Mutating an antibody Fv against an HTH tetR-type domain-containing protein

The target was an HTH tetR-type domain-containing protein from Dubosiella newyorkensis.

Target sequence: MTTQSELSREWITQALYELLKTKPFASITNKEITDKAGLSHITIYRLFDSKEEIILKDLKTRIRKSFLKEYHIADLFDFYQSNQELIDCLYQNHLSI

Starting Fv, numbered sequentially along each chain: VH: EVQLVESGGGLVQPGRSLKLSCLASGSISSINVMKWIRQAPGKGLEWVASISQSGKYIYYADTVKGRFTISRDNARNTLYLQMTSLRSEDTALYYCAALREDDDGRISDFWGPGTVVTVSS VL: EIVLTQSPTTMAASPGEKVTLNCLASSSVSYMTWYQQKSGASPKLWIYGTSNLASGVPNRFSGSGSGTSYSLAISSMEAEDVATYYCLHFNPASPSTFGAGTKLELK

Here is the predicted structure of the unmutated complex.
Amino acid sequence: MTTQSELSREWITQALYELLKTKPFASITNKEITDKAGLSHITIYRLFDSKEEIILKDLKTRIRKSFLKEYHIADLFDFYQSNQELIDCLYQNHLSI
Amino acid sequence: EVQLVESGGGLVQPGRSLKLSCLASGSISSINVMKWIRQAPGKGLEWVASISQSGKYIYYADTVKGRFTISRDNARNTLYLQMTSLRSEDTALYYCAALREDDDGRISDFWGPGTVVTVSS
Amino acid sequence: EIVLTQSPTTMAASPGEKVTLNCLASSSVSYMTWYQQKSGASPKLWIYGTSNLASGVPNRFSGSGSGTSYSLAISSMEAEDVATYYCLHFNPASPSTFGAGTKLELK
Repeated sequence: MTTQSELSREWITQALYELLKTKPFASITNKEITDKAGLSHITIYRLFDSKEEIILKDLKTRIRKSFLKEYHIADLFDFYQSNQELIDCLYQNHLSI
Repeated sequence: EVQLVESGGGLVQPGRSLKLSCLASGSISSINVMKWIRQAPGKGLEWVASISQSGKYIYYADTVKGRFTISRDNARNTLYLQMTSLRSEDTALYYCAALREDDDGRISDFWGPGTVVTVSS
Repeated sequence: EIVLTQSPTTMAASPGEKVTLNCLASSSVSYMTWYQQKSGASPKLWIYGTSNLASGVPNRFSGSGSGTSYSLAISSMEAEDVATYYCLHFNPASPSTFGAGTKLELK
């Protein structure tokens, strides 16, 4: 059901972010992500078109939450500091916010 | 279906070591996460450690970190828990558990009957 | 690092009665997992991803919640539902912790 797929997507996303703490995005494989997420290796292909889509969808959600009311320089700075590797990954992959 | 059987429990003195094994009836190479969970007599469940399919990603409860080592041997279909510097509060029934996601995304969970570890002077 | 507080500690219900067991997380989480353990038996996965019933779980069981507040409900209590129920926020990529459990008894 949709709730089951939502759980698997969340496990994949968290596994990717934990891996990003230790190694660059380009060096992270789909097999590594599913191993850490505790899911079968085909699940990531069933749920996402690409490794980049995992980050893009999650970052768009984070950005919308951070900018819901008004934009302050401190808020942008805090967001960047908290998400630096993720934002750098989007830049490296030419993804727009 | 996977059947799990734990062994290696027993009565030991504080400060000693013990190695638990969990043998699976089928291949564990497709098992996505294996875990040790313990339950002290008359108490609730306590997660102890988890290990990923490849053996690469390992997590421990703070209460056992530095003293216990989880490992898996996929070729022998066996999960291990090496316990050192045992304490009376480690006394519990130790369960082996496995989590598997099938190709349709369904989660299956398998538990053994447990092996008793008693740490007493 | 999440602390799960289950309430009540013990509950008794008559056959046919609606039962609700609660799990409060110390910080917001996206889902909850539930285990059932009958006396003298190994635990069984009961509900995962907040509301998905594990294989073999009767449809009188349901799970719900969001944020910090989650529950397991039984629409009509049956004698076979006597057990201890544990909540757990389980993510394979991080450490996990069980709640202390709620013991459900037949009144």

All structures and outcomes described here were predicted by computation, and none was measured in an experiment.

The first variant, heavy-chain S54G, was predicted to be severely damaging relative to the starting design. Ser54, in CDR-H2, had hydrogen-bonded to target Asp35 through both its backbone and its hydroxyl. Glycine lacks the hydroxyl and makes a loop more flexible, and either change may explain why no reliable binding pose emerged. The starting design remained the current lead.

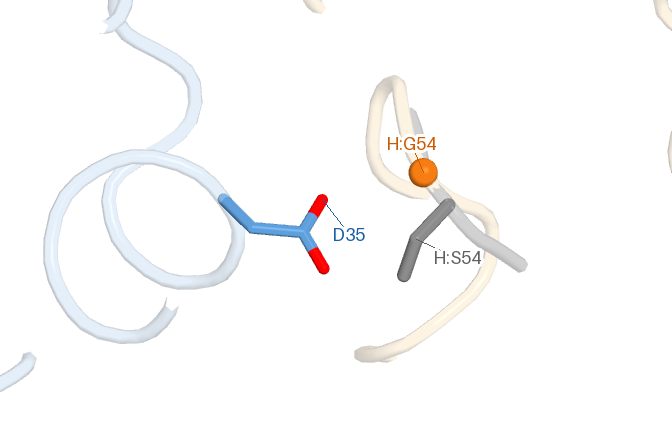
Heavy-chain S54G overlaid on the lead's pose near target Asp35, with the old side chain gray, the new one orange and target residues blue. Throughout, dashed lines are the polar contacts of just the one model drawn; the text counts only contacts that most of the models share.

Heavy-chain Y57E together with light-chain N91I was expected to reduce affinity sharply. Heavy-chain Tyr57 had lain against target Leu19, Asp35 and Lys36 and hydrogen-bonded to Glu32, whereas light-chain Asn91 only grazed target Trp11 and Gln14. Replacing the ring with a negative charge beside two acidic residues was the likelier problem, but the complex could not be modelled reliably and the mutations were not tested separately.

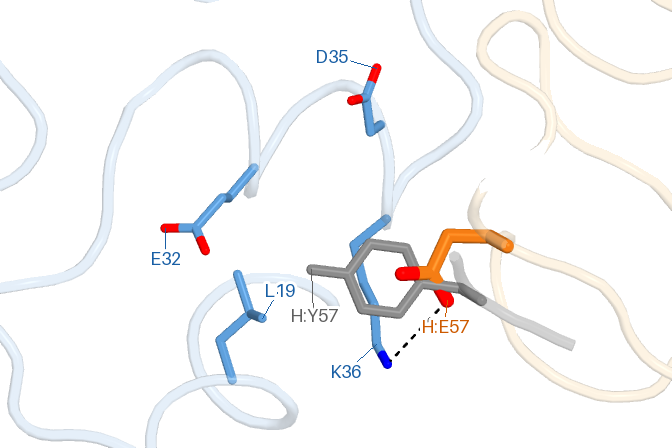
Heavy-chain Y57E with target Leu19, Glu32, Asp35 and Lys36.

Light-chain F90V, in CDR-L3, was predicted to be highly damaging. Phe90 had rested against target Trp11 and formed a backbone hydrogen bond to it. No dependable pose was found with valine, which probably offered too little surface to the broad indole ring.

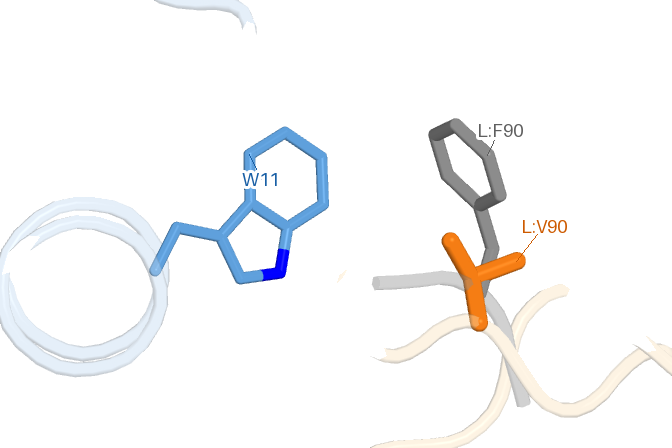
Light-chain F90V overlaid on the lead's pose beside target Trp11.

For heavy-chain I107V, in CDR-H3, a large reduction in affinity was expected. Ile107 made only marginal contact with target Trp11, so that contact hardly explained why removing one methyl group left the binding pose uncertain. The position may have needed bulk to support the loop or fill space near the target.

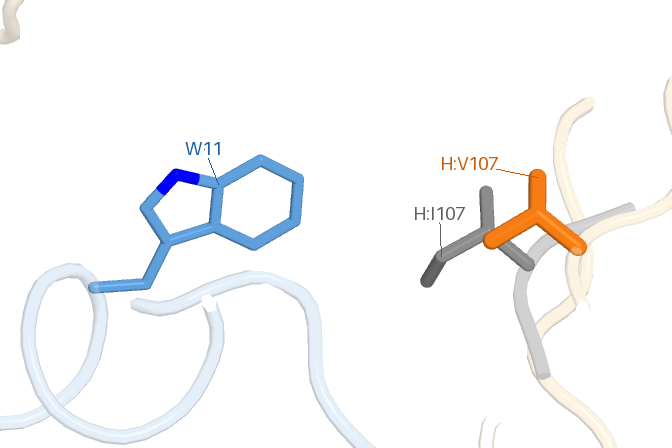
Heavy-chain I107V overlaid on the lead's pose beside target Trp11.

The heavy-chain mutation E101K was predicted to be very damaging. Glu101, in CDR-H3, had formed a salt bridge with target Arg46, hydrogen-bonded to Ser8, Thr43 and the Ser40 backbone, and nestled against Leu39 and Thr43. The lysine variant had no convincing pose, perhaps because a long, positively charged side chain fitted poorly so near Arg46.

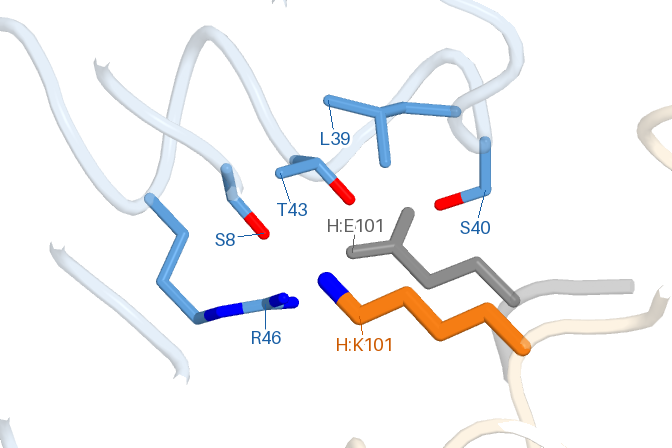
Heavy-chain E101K overlaid on the lead's pose among target Ser8, Leu39, Ser40, Thr43 and Arg46.

Light-chain S51E was predicted to be tolerated, with essentially no change. Ser51, in CDR-L2, had no persistent contact with the target, and glutamate merely brushed target Thr3. A charge at this edge of the interface could presumably stay in solvent. The mutation was not retained.

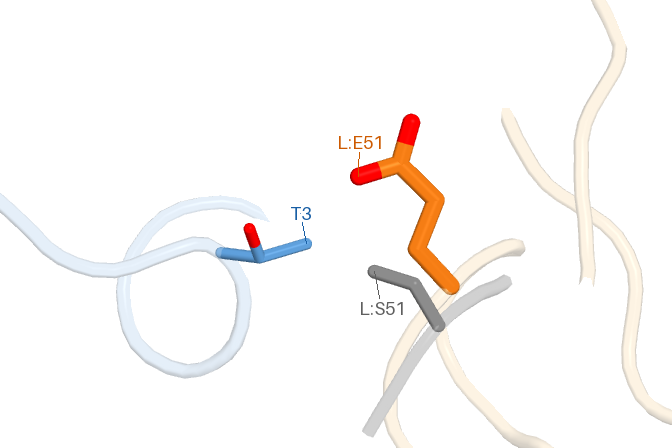
Light-chain S51E near target Thr3.

Combining heavy-chain S54T and D104H was expected to reduce affinity greatly. Threonine keeps a hydroxyl, but its extra methyl group might have disturbed the two hydrogen bonds from position 54 to target Asp35. Heavy-chain Asp104 had been in only faint contact with target Gln4 and Arg46. No trustworthy pose was obtained, and the loss could not be assigned to either mutation.

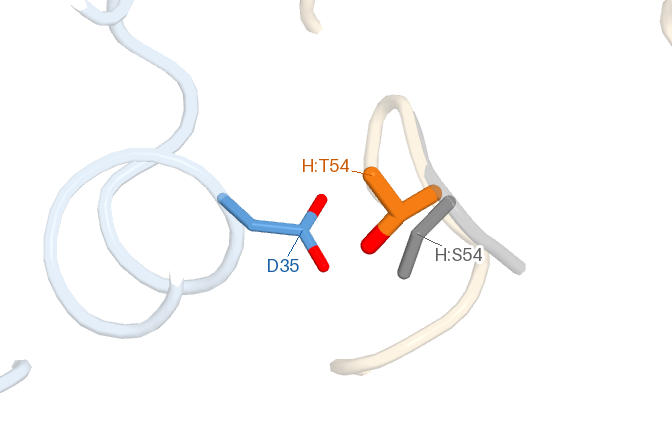
Heavy-chain S54T overlaid on the lead's pose beside target Asp35.

Heavy-chain E101H was predicted to be advantageous, and this variant became the current lead. Histidine gave up the salt bridge to target Arg46 and the hydrogen bonds to Ser8 and Thr43, but still fitted against Leu39 and Thr43 and bonded to the Ser40 backbone. Elsewhere in the heavy chain, Asp103 gained a hydrogen bond to target Ser40 and Ile107 settled against Trp11, while Asn32 lost its packing with Leu39 and Gly105 its backbone bond to Gln4. A compact polar ring may have suited this partly hydrophobic site better than a charged group, which is costly to strip of water.

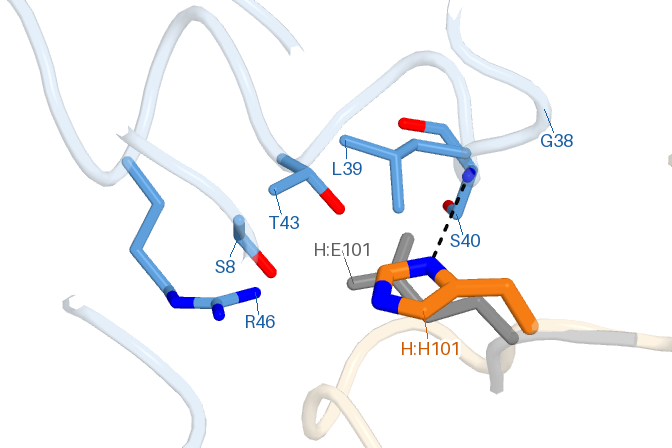
Heavy-chain E101H among target Ser8, Gly38, Leu39, Ser40, Thr43 and Arg46.

Against this new lead, heavy-chain Y57W was expected to reduce affinity. Tryptophan still covered target Leu19, Asp35 and Lys36 but did not reproduce the hydrogen bond to Glu32. Heavy-chain His101 also exchanged its bond to the target Ser40 backbone for one to Ser8, and light-chain Asn52 gained a bond to the target Thr2 backbone. The result suggested that tyrosine's hydroxyl mattered in addition to its ring.

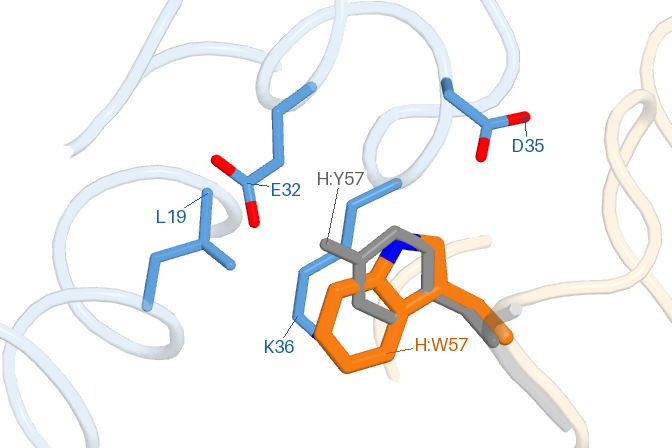
Heavy-chain Y57W with target Leu19, Glu32, Asp35 and Lys36.

Heavy-chain D104Y was predicted to be tolerated without benefit and was not kept. Tyrosine lay against target Arg46, which aspartate had scarcely reached, and heavy-chain Asn32 regained contact with target Leu39. However, heavy-chain His101 moved against target Trp11 at the expense of its Ser40 and Thr43 contacts, and heavy-chain Ile107 lost its packing with Trp11. The gains and losses apparently cancelled.

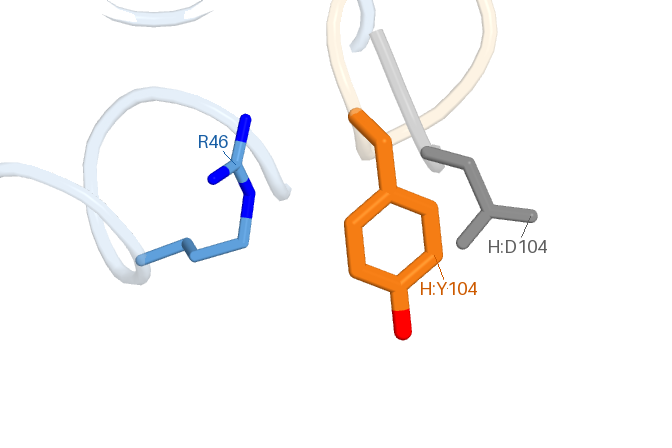
Heavy-chain D104Y beside target Arg46.

Heavy-chain I107F was expected to enhance affinity and joined E101H in the current lead. Isoleucine had packed against target Trp11 alone, whereas phenylalanine reached both Trp11 and Leu39. Taken with the valine result, this implied that a larger hydrophobic side chain better filled the space between these two residues.

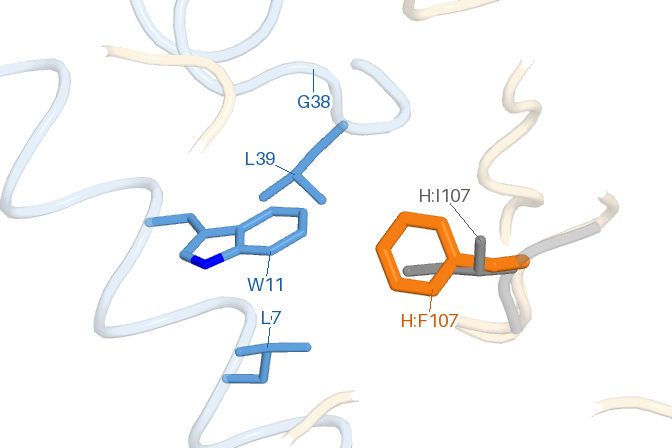
Heavy-chain I107F with target Leu7, Trp11, Gly38 and Leu39.

The light-chain mutation N91V was predicted to be neutral, leaving the lead unchanged. Asparagine had skimmed target Trp11 and Gln14, and valine skimmed only Gln14. Tolerance of a branched hydrophobic residue here supported, without proving, the idea that heavy-chain Y57E had caused the earlier loss when paired with light-chain N91I.

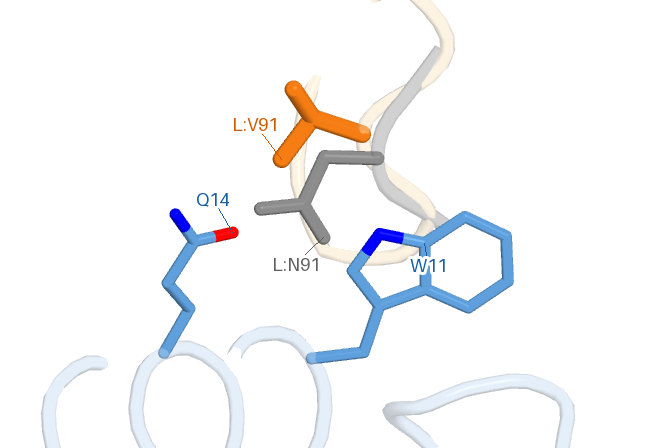
Light-chain N91V near target Trp11 and Gln14.

A variant carrying heavy-chain Y59Q and H101F was predicted to be severely damaging. Tyr59 had hydrogen-bonded to target Lys36, which the shorter glutamine might not reach. Phenylalanine lacks the ring nitrogens with which His101 could bond to the target Ser40 backbone. The pose was too uncertain to interpret, and either mutation or both could have been responsible.

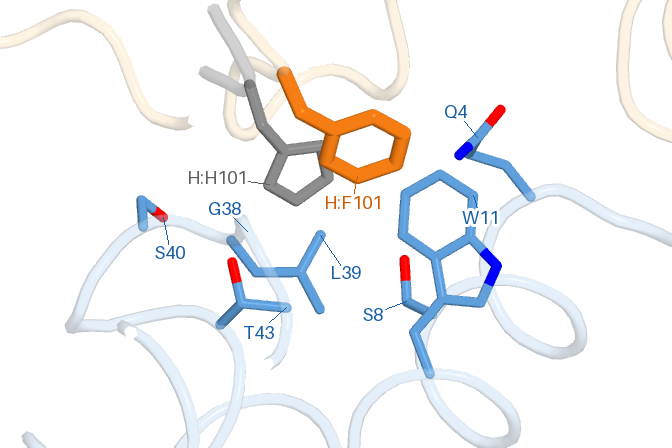
Heavy-chain H101F with target Gln4, Ser8, Trp11, Gly38, Leu39, Ser40 and Thr43.

With heavy-chain N32S, in CDR-H1, affinity was expected to fall. Serine preserved the contact with target Gly38 but lost asparagine's hydrogen bond to the Leu39 backbone. It was probably too short to reach the main chain of this target loop.

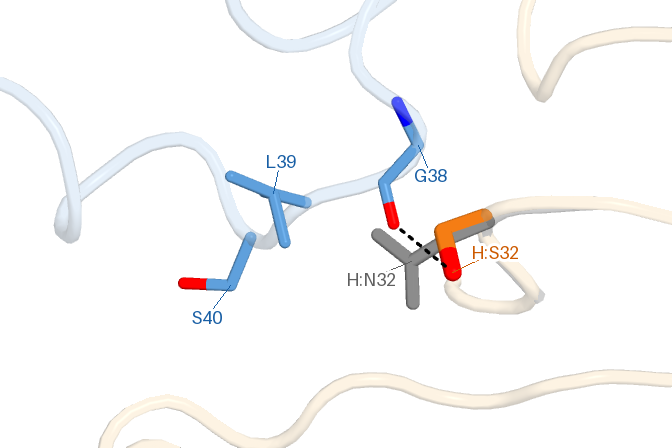
Heavy-chain N32S beside target Gly38, Leu39 and Ser40.

Heavy-chain H101Y was expected to reduce affinity drastically. Tyrosine kept contact with target Leu39 and reached Gln4 and Ser8, packing against and hydrogen-bonding to both. Yet it lost the Thr43 contact and the bond to the Ser40 backbone, and heavy-chain Phe107 no longer touched target Leu39. The larger ring seemed not to fit the site histidine had occupied, and its new hydrogen bonds did not compensate.

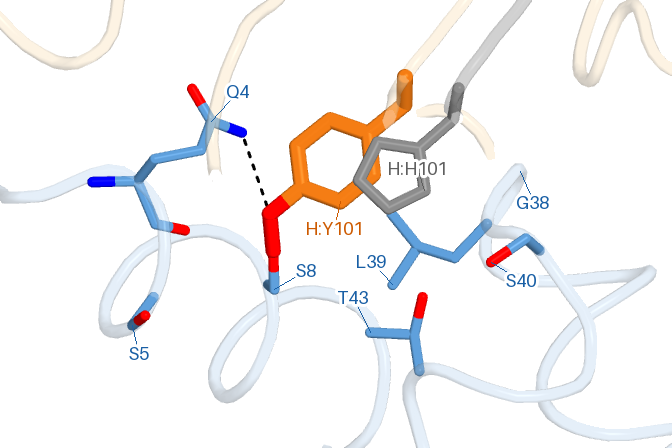
Heavy-chain H101Y with target Gln4, Ser5, Ser8, Gly38, Leu39, Ser40 and Thr43.

Heavy-chain S54E was predicted to be damaging. Glutamate maintained the backbone hydrogen bond to target Asp35 and lay against that residue, but the side-chain bond was gone and two carboxylates were now neighbors. Together with the glycine and threonine variants, this pointed to a preference for a small, unbranched hydrogen-bond donor.

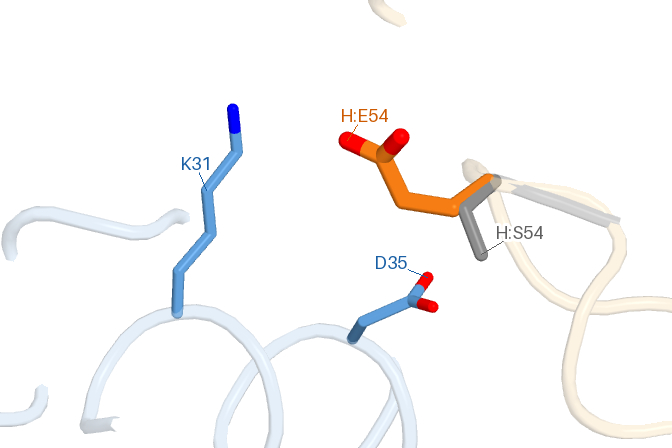
Heavy-chain S54E near target Lys31 and Asp35.

Light-chain Y31F and F90W, introduced together, were predicted to be advantageous, and both entered the current lead. In CDR-L1, Phe31 kept tyrosine's contacts with target Leu7 and Glu10 and added Glu6, while Trp90 lay against target Trp11 as phenylalanine had. Heavy-chain Phe107 now also reached target Leu7, and light-chain Pro92 gained Gln14 and Ala15. The pair appeared to seat the Fv more closely along this target helix, although their separate contributions were unknown.

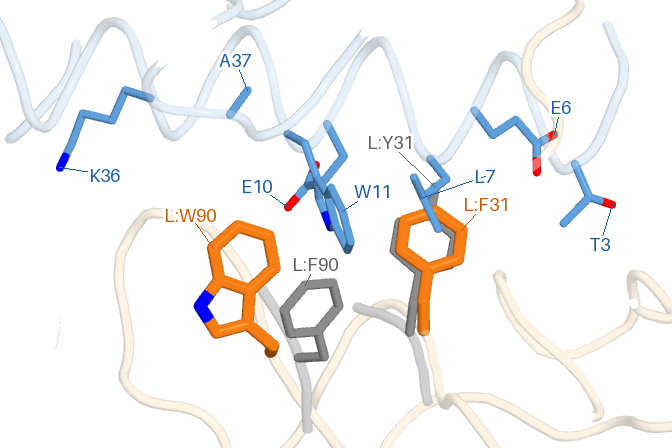
Light-chain Y31F and F90W with target Thr3, Glu6, Leu7, Glu10, Trp11, Lys36 and Ala37.

For heavy-chain Y57K combined with light-chain F31L, a steep reduction in affinity was expected, and the lead was kept. The variant removed two aromatic rings, one covering target Leu19, Asp35 and Lys36 and the other covering Glu6, Leu7 and Glu10. Lysine might have paired with target Glu32 or Asp35, but no credible pose emerged. Loss of either flat packing surface could have accounted for the result.

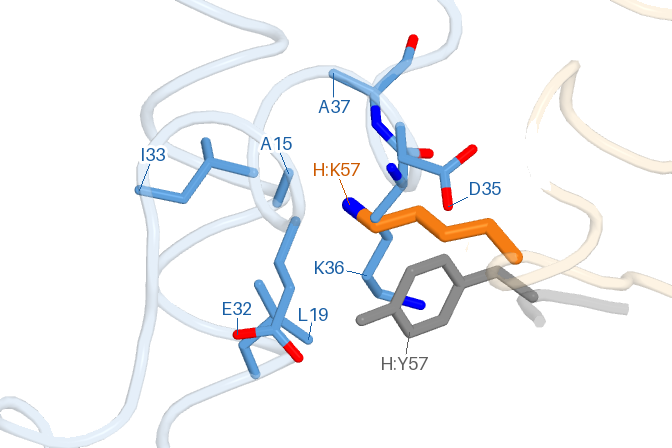
Heavy-chain Y57K overlaid on the lead's pose with target Ala15, Leu19, Glu32, Ile33, Asp35, Lys36 and Ala37.

The best design overall carried heavy-chain E101H and I107F and light-chain Y31F and F90W. Its interface was modelled with confidence, and it was predicted to bind far better than the starting Fv.

Final sequence: VH: EVQLVESGGGLVQPGRSLKLSCLASGSISSINVMKWIRQAPGKGLEWVASISQSGKYIYYADTVKGRFTISRDNARNTLYLQMTSLRSEDTALYYCAALRHDDDGRFSDFWGPGTVVTVSS VL: EIVLTQSPTTMAASPGEKVTLNCLASSSVSFMTWYQQKSGASPKLWIYGTSNLASGVPNRFSGSGSGTSYSLAISSMEAEDVATYYCLHWNPASPSTFGAGTKLELK

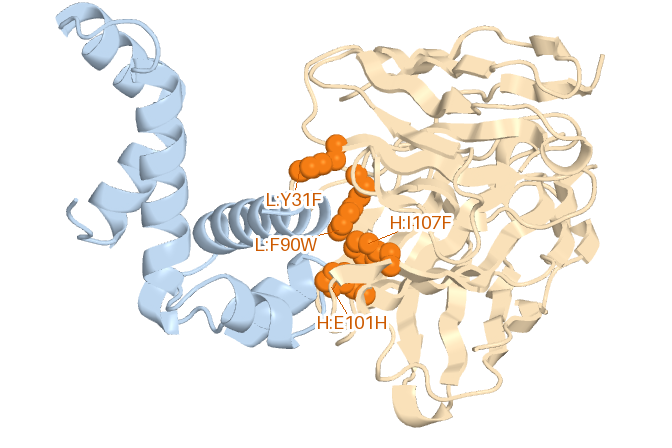
The final complex, with the target pale blue, the Fv pale orange and side chains that differ from the start shown as orange spheres.

For this target, the predictions favored aromatic coverage of the hydrophobic patch formed by Leu7, Trp11 and Leu39. Phenylalanine at heavy-chain 107 spanned all three, supported by phenylalanine at light-chain 31 and tryptophan at light-chain 90, which were tested as a pair. Valine at either heavy-chain 107 or light-chain 90 was strongly disfavored.

Around that patch, the predictions favored polar side chains of the proper reach. Heavy-chain His101 and Asn32 bonded to the backbone of target Ser40 and Leu39, respectively. Heavy-chain Ser54 bonded to target Asp35, and heavy-chain Tyr57 combined packing with a bond to target Glu32. Mutations to avoid in the heavy chain included lysine or tyrosine at 101, serine at 32, glycine or glutamate at 54, and tryptophan at 57. Light-chain 51 and 91 and heavy-chain 104 accepted the single mutations tried but offered no gain. Overall, close fit appeared to matter more than a salt bridge to target Arg46 or additional hydrogen bonds.